# Side-chain changes in a minibinder designed against an Actinoplanes MarR family regulator

A surface that mixes positive charges, hydroxyl groups and nonpolar patches poses a matching problem: a binder must supply hydrogen-bonding partners for the polar groups while fitting closely around the hydrocarbon between them. The target here, a DNA-binding MarR family transcriptional regulator from Actinoplanes, presented such a surface to a 73-residue helical minibinder. All structures were modelled, and every effect on binding described here came from calculation rather than experiment.

Target sequence: MDSLALENQVCFALTVATRHVVGLYRPLLAEVNLTHPQYLVLVALWQHGPLSVRRLGDLLHLDSGTLSPLVKRLEAAHYLRRERDPADERKVIITVTSEGEALRRRVEPMSSAAREHLGLSAEDTEQLQAVLSKLTAVSRFD

Starting binder sequence: SPESISEEEANEILNRLEEYLFWQAYNGEGSPELAKMVSDAINRIVDGGEDDEEALRSLVEAYEAVQAYLESQ

In the starting model, binder helix 1 ran past target Thr35, Pro37, Gln38, Arg73 and the His61–Leu62 loop. Helix 2 lay against the target helix bearing Gly65, Pro69, Lys72 and Arg73. Changes refer to the binder, and each variant was compared with its parent, the best design up to that point.

## p.Asn15Glu

The p.Asn15Glu change reduced predicted binding. In helix 1, Asn15 had rested against target Thr35 and hydrogen-bonded to target Arg73. Glutamate kept the threonine contact but lost the hydrogen bond and formed no salt bridge. Although its charge suited arginine, the longer side chain was probably poorly placed to pair with it.

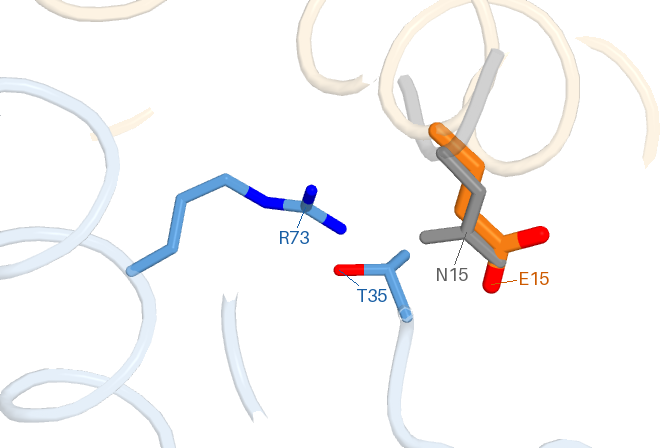
Close-up of p.Asn15Glu near target Thr35 and Arg73, with the old side chain in gray, the new one in orange and target residues in blue. In every panel, a dashed line is a polar contact in that particular model; a bond that most other predictions lack is treated as absent in the text.

## p.Asn43Val

With p.Asn43Val, predicted binding was essentially unchanged. Asn43, in helix 2, had touched target Pro69, and valine met both Pro69 and target Lys72. The site accepted a small nonpolar group without evident benefit, and the starting design remained the parent.

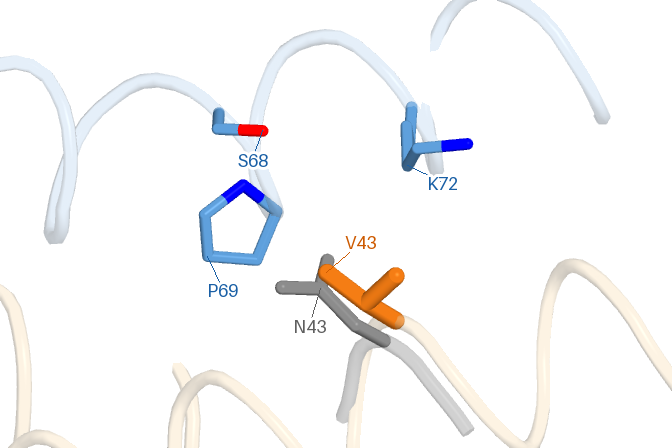
The p.Asn43Val change beside target Ser68, Pro69 and Lys72.

## p.Leu21Val

The p.Leu21Val change was predicted to be harmful. Leucine had extended from helix 1 to target Thr66, which the shorter valine only grazed. A new contact between binder Glu19 and target Thr35 apparently did not make up for the lost reach.

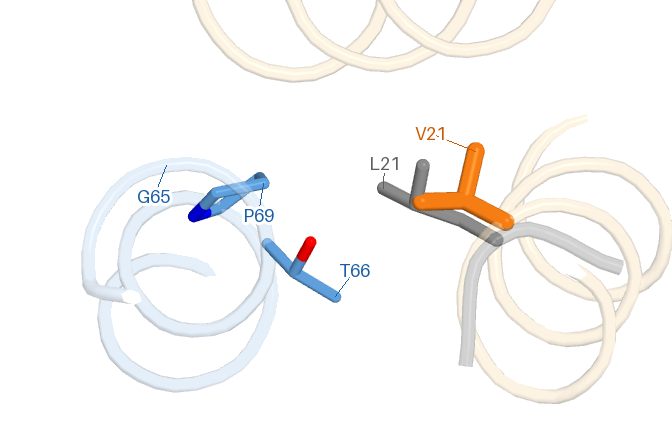
The p.Leu21Val change with target Gly65, Thr66 and Pro69.

## p.Ile42Val

Shortening a helix 2 side chain through p.Ile42Val was expected to reduce affinity. Isoleucine had lain against target Pro69 and Arg73, whereas valine met only the proline. With one carbon fewer, it probably filled the space between these residues less well.

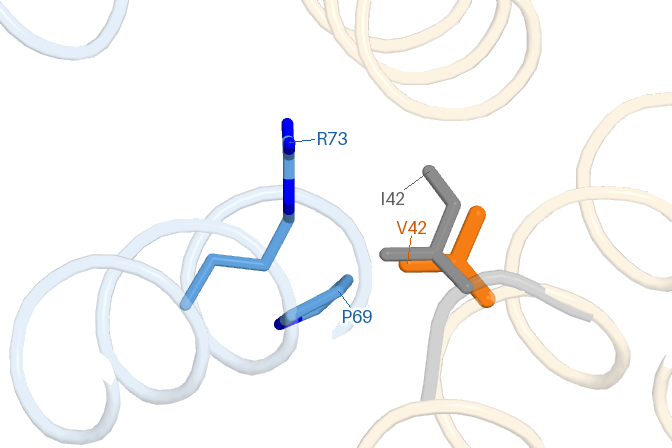
The p.Ile42Val change next to target Pro69 and Arg73.

## p.Glu18Thr

Predicted binding fell sharply with p.Glu18Thr. From helix 1, Glu18 had hydrogen-bonded to target Thr35 and Gln38, touched Leu70 and formed a salt bridge with Arg73. Threonine retained the Leu70 contact and hydrogen-bonded to Arg73, while binder Glu19 gained contact with Thr35. A short, neutral side chain seemed unable to link these polar target groups as glutamate had.

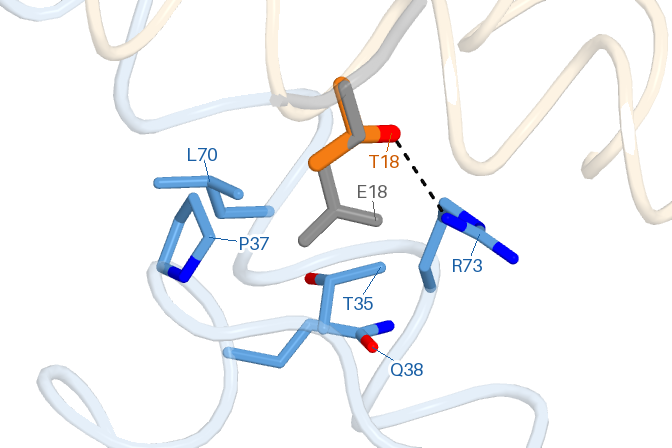
The p.Glu18Thr change among target Thr35, Pro37, Gln38, Leu70 and Arg73.

## p.Val46Phe

The p.Val46Phe change was predicted to be harmless but not helpful. Valine in helix 2 had contacted target Lys72 and Arg73, and the ring extended this to Ala76. Binder Asn43 gained hydrogen bonds to target Ser68 and Lys72, but binder Glu19 lost its salt bridge to target Arg26, and binder Glu18 fitted less closely against Arg73. Gains and losses may have cancelled.

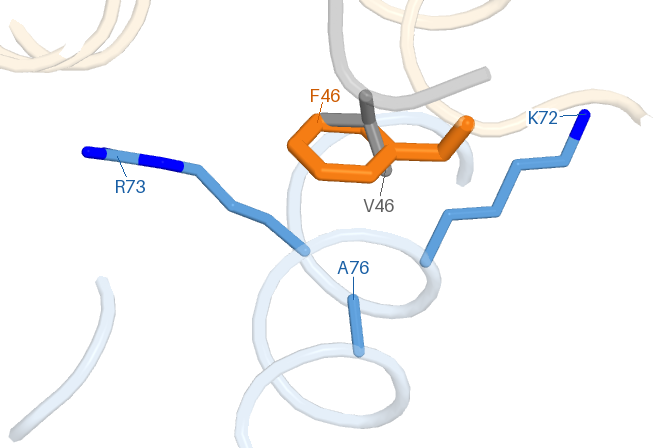
The p.Val46Phe change facing target Lys72, Arg73 and Ala76.

## p.Leu14Trp/p.Trp23Tyr

Together, p.Leu14Trp/p.Trp23Tyr greatly reduced predicted binding. In helix 1 of the parent, Leu14 had brushed target Arg73 and Trp23 had touched target Val22. The variant could not be placed reliably on the target, so its contacts offered no explanation and neither change could be singled out.

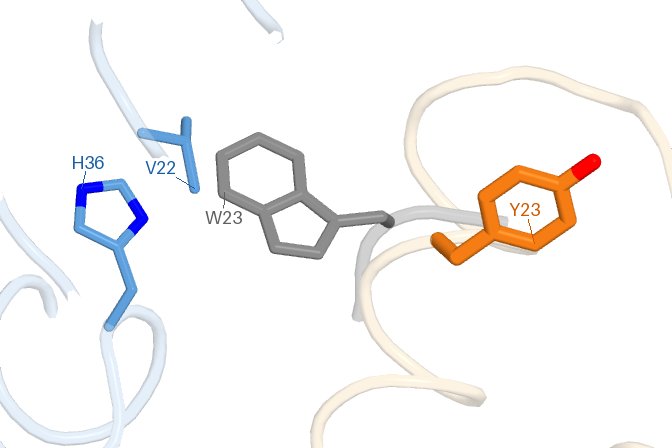
The p.Trp23Tyr change with target Val22 and His36.

## p.Leu21Ser/p.Tyr26Met

The pair p.Leu21Ser/p.Tyr26Met was expected to reduce affinity. Serine, like valine before it, scarcely reached target Thr66. Further along helix 1, methionine preserved the contacts of tyrosine with target His61 and Leu62 but lost its hydrogen bond to the target Leu60 backbone. Either loss could have contributed.

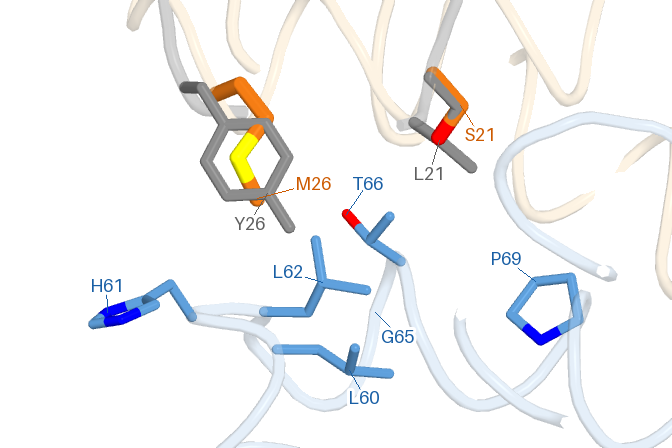
The p.Leu21Ser/p.Tyr26Met changes with target Leu60, His61, Leu62, Gly65, Thr66 and Pro69.

## p.Leu14Asp/p.Phe22Glu

The p.Leu14Asp/p.Phe22Glu variant showed a large drop in predicted binding. Asp14 lay closer against target Arg73 than leucine had, but made no salt bridge. Phe22, in helix 1, had occupied a nonpolar patch of target Pro37, Leu40, Leu62 and Leu70; glutamate kept only Pro37 from this patch and hydrogen-bonded to target His36. Binder Glu19 and Trp23 lost contacts, while Tyr26 and Asn43 gained some. A charge beside the nonpolar patch may have been costly, although neither change was tested alone.

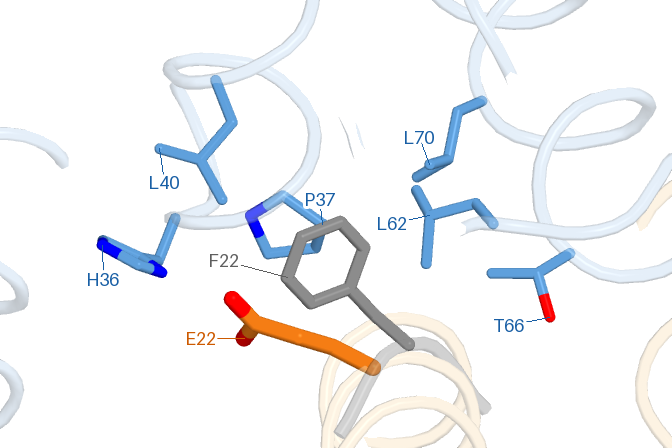
The p.Phe22Glu change among target His36, Pro37, Leu40, Leu62, Thr66 and Leu70.

## p.Glu18Trp

The p.Glu18Trp change was predicted to be very harmful, and no dependable bound arrangement emerged. A bulky indole cannot reproduce a carboxylate's pairing with target Thr35, Gln38 and Arg73, and it may also have crowded the site.

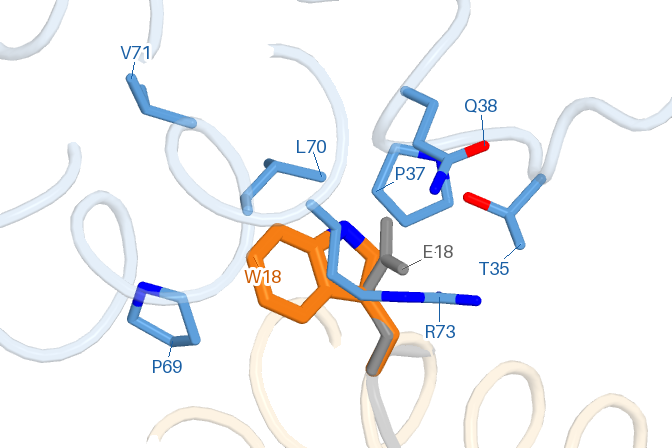
The p.Glu18Trp variant laid onto the parent's pose, with target Thr35, Pro37, Gln38, Pro69, Leu70, Val71 and Arg73.

## p.Glu18Met

Predicted binding was also greatly reduced by p.Glu18Met, and the binder's placement was again uncertain. Methionine is flexible and close to glutamate in size, but it is uncharged and hydrogen-bonds poorly. This suggested that the site needed the chemistry of the carboxylate, beyond a side chain of suitable length.

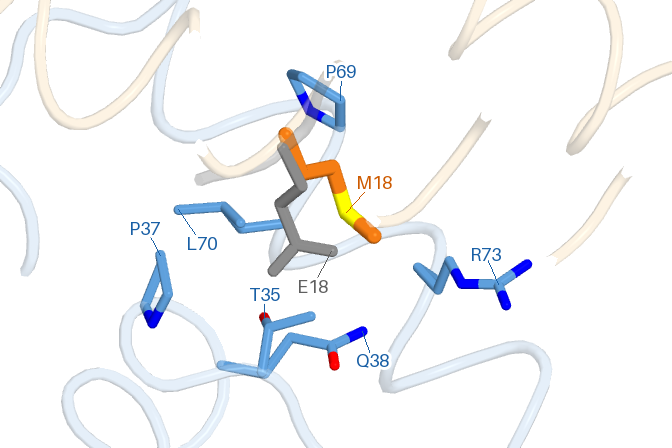
The p.Glu18Met change with target Thr35, Pro37, Gln38, Pro69, Leu70 and Arg73.

## p.Leu21His

The p.Leu21His change left predicted binding about the same, so the parent was kept. Histidine maintained the contact of leucine with target Thr66, which valine and serine had largely lost. Reach therefore seemed to matter more here than a purely nonpolar character.

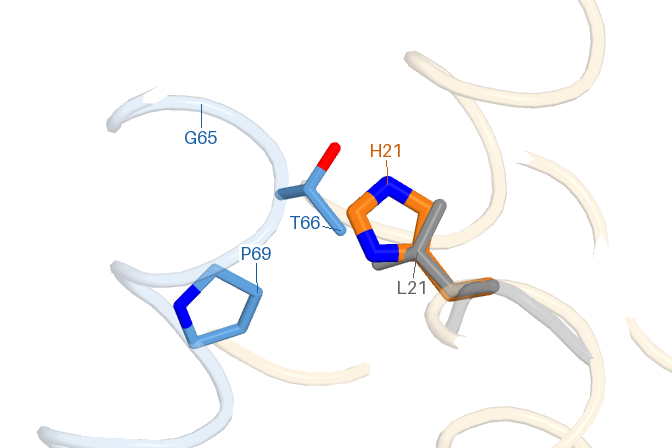
The p.Leu21His change near target Gly65, Thr66 and Pro69.

## p.Phe22Val

Predicted binding was improved by p.Phe22Val, and this variant became the parent. Valine kept the contact with target Pro37 but gave up those with Leu40, Leu62 and Leu70. Binder Glu18, Glu19 and Trp23 also lost close packing with target Arg73, Pro37 and Val22, respectively. These losses did not explain the gain. Possibly the ring had been an awkward fit, and valine relieved this without introducing a charge as glutamate had.

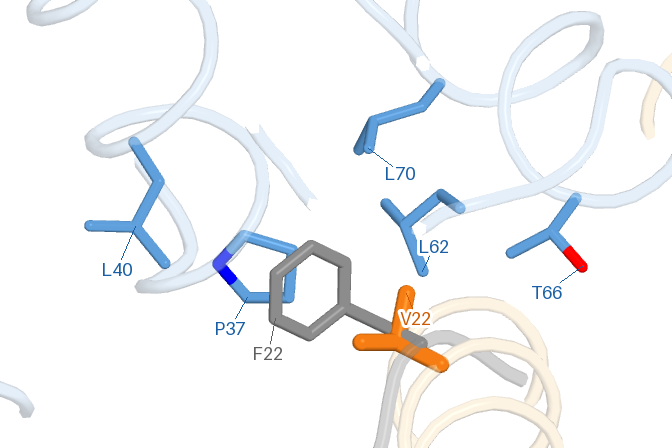
The p.Phe22Val change with target Pro37, Leu40, Leu62, Thr66 and Leu70.

## p.Glu18Asp

In the new parent, p.Glu18Asp was expected to reduce affinity. Aspartate preserved the salt bridge to target Arg73 and the hydrogen bond to Gln38, but no longer reached Thr35. Binder Leu14 and Glu19 gained contacts with target Arg73 and Pro37, while binder Leu21 parted from target Thr66. The penalty was milder than those of the neutral replacements, consistent with both charge and length contributing.

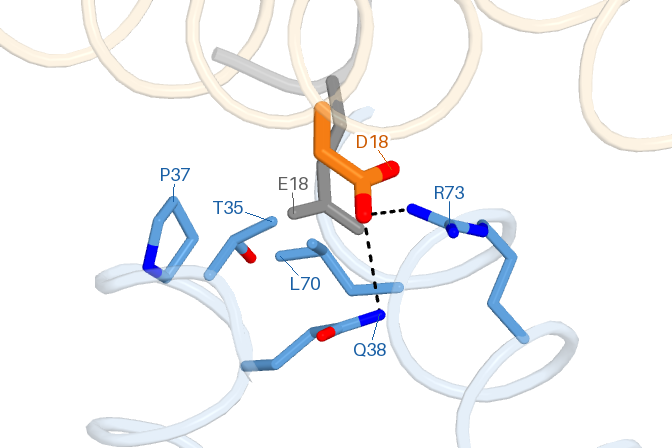
The p.Glu18Asp change among target Thr35, Pro37, Gln38, Leu70 and Arg73.

## p.Tyr26Phe/p.Ile42Val

Combining p.Tyr26Phe/p.Ile42Val strongly reduced predicted binding. Phenylalanine stayed against target His61 and Leu62 but, lacking a hydroxyl, lost the hydrogen bond to the target Leu60 backbone. Val42 this time touched both target Pro69 and Arg73, and binder Leu21 lost target Thr66. Since p.Ile42Val had been unfavorable in the earlier parent, the loss could not be assigned to the hydroxyl alone.

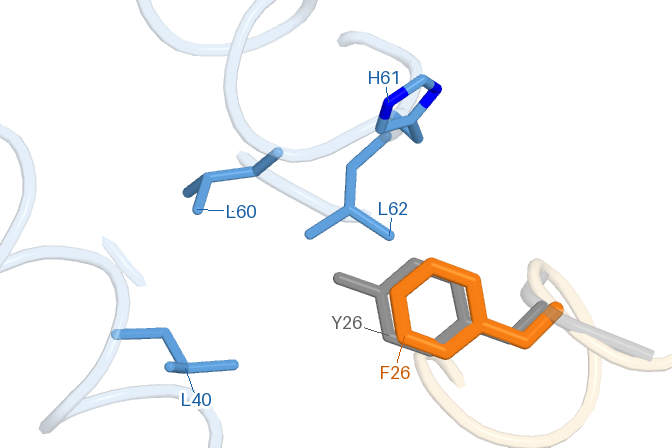
The p.Tyr26Phe change beside target Leu40, Leu60, His61 and Leu62.

## p.Tyr26Trp/p.Glu71Ala

The p.Tyr26Trp/p.Glu71Ala pair was predicted to be neutral and was not carried forward. Tryptophan kept the hydrogen bond to the target Leu60 backbone and the contacts with His61 and Leu62, and added Leu40. Its ring NH could presumably serve as a donor in place of the tyrosine hydroxyl, which methionine and phenylalanine could not. Binder position 71, in helix 3, made no persistent target contact before or after.

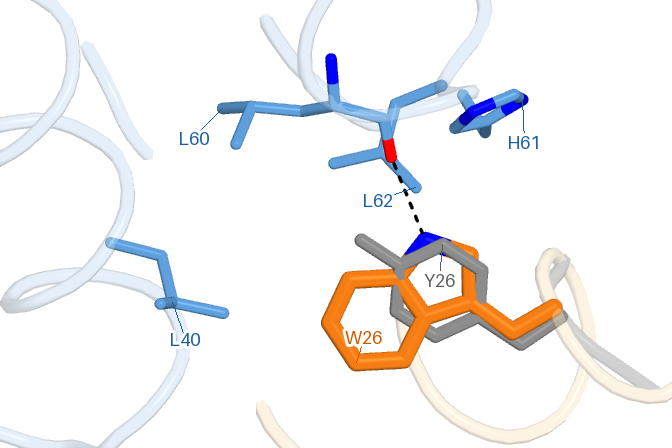
The p.Tyr26Trp change with target Leu40, Leu60, His61 and Leu62.

## p.Asn11Trp/p.Asn15Tyr

With p.Asn11Trp/p.Asn15Tyr, predicted binding was much reduced, and the complex could not be modelled with confidence. Each of these helix 1 asparagines had hydrogen-bonded to target Arg73. Replacing compact amides with large rings may have disrupted that arrangement, though the individual effects were unresolved.

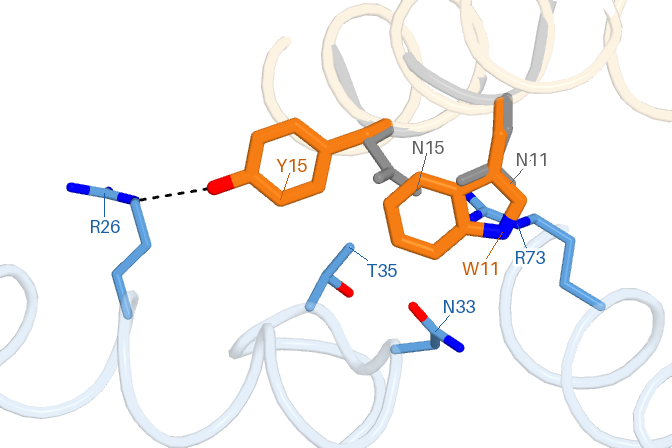
The p.Asn11Trp/p.Asn15Tyr changes with target Arg26, Asn33, Thr35 and Arg73.

## p.Leu14Gln/p.Asn43Glu

The p.Leu14Gln/p.Asn43Glu combination was expected to enhance affinity and became the parent. Where leucine had only skimmed target Arg73, Gln14 lay against it and formed a hydrogen bond. Glu43 kept the contacts that asparagine had made with target Pro69 and Lys72 in the preceding parent and added a hydrogen bond to Ser68. Binder Leu21 lost its contact with target Thr66. Both new side chains offered suitable acceptors to target donors, but their contributions were not separated.

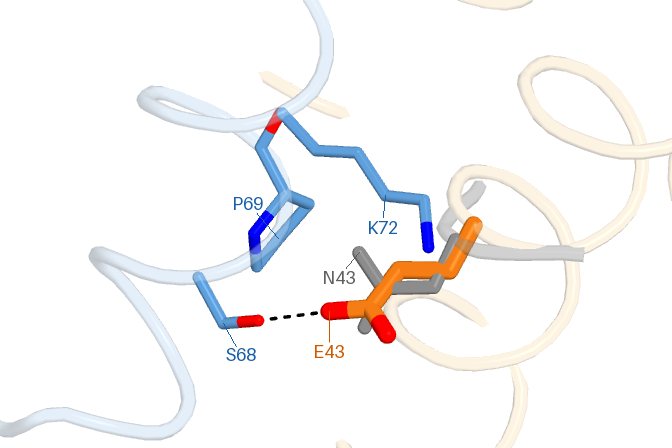
The p.Asn43Glu change next to target Ser68, Pro69 and Lys72.

## p.Glu18Asp

Introduced into this parent, p.Glu18Asp again reduced predicted binding. The salt bridge to target Arg73 and the contact with Leu70 survived, but hydrogen bonding to both Thr35 and Gln38 was lost. Aspartate appeared too short to span the site, and Glu18 was retained.

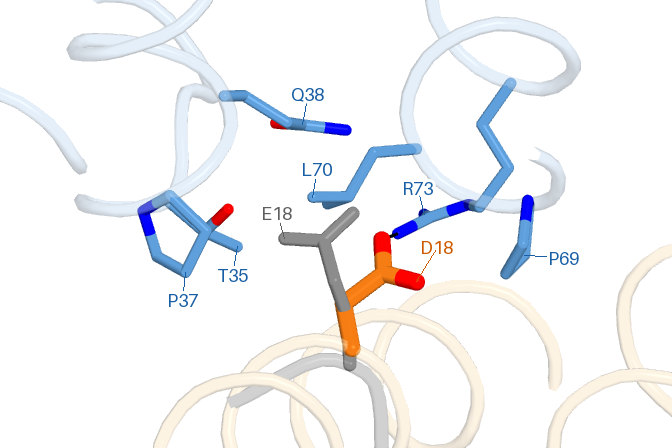
The p.Glu18Asp change with target Thr35, Pro37, Gln38, Pro69, Leu70 and Arg73.

## The resulting design

The best design carried p.Leu14Gln/p.Phe22Val/p.Asn43Glu. Its predicted binding was far better than that of the starting design, and its interface was modelled with confidence.

Final binder sequence: SPESISEEEANEIQNRLEEYLVWQAYNGEGSPELAKMVSDAIERIVDGGEDDEEALRSLVEAYEAVQAYLESQ

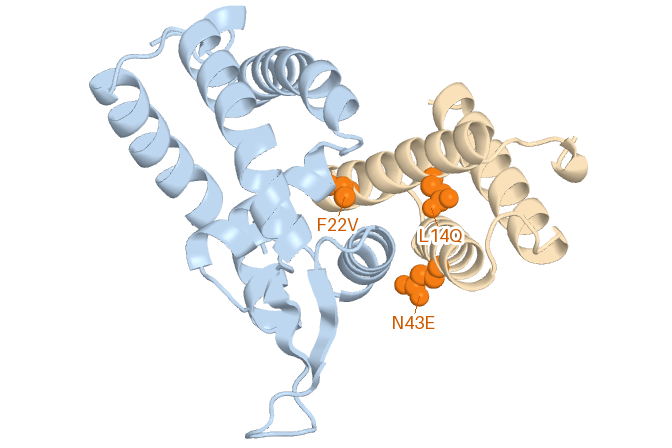
The whole final complex, with the target in pale blue, the binder in pale orange and side chains differing from the start as orange spheres.

## What the predictions favor at this site

The predictions favored a polar network around target Arg73. At its center was binder Glu18, long enough to hydrogen-bond to target Thr35 and Gln38 while pairing with the arginine. The amides of binder Asn11, Gln14 and Asn15 supplied further hydrogen bonds to Arg73. Every replacement tried at position 18 was unfavorable, as were glutamate at 15 and the variants that placed large rings at 11, 14 or 15.

Elsewhere on helix 1, the models preferred a small nonpolar valine at position 22, against target Pro37, and disfavored the variant with acids at 14 and 22. Position 26 appeared to need a ring able to donate a hydrogen bond to the target Leu60 backbone, either tyrosine or tryptophan, although this rested on paired changes. Position 21 accepted leucine or histidine but fared worse when shortened, even though its contact with target Thr66 was absent from the final model.

On helix 2, the predictions favored isoleucine over valine at position 42, against target Pro69 and Arg73, and tolerated valine or phenylalanine at 46. Glu43 reached target Ser68, while Ser39 and Asp47, neither of which was varied, engaged the target Gly65 backbone and Lys72. Overall, the models favored acceptors and donors of the right length, whereas extra nonpolar contact alone brought no predicted gain.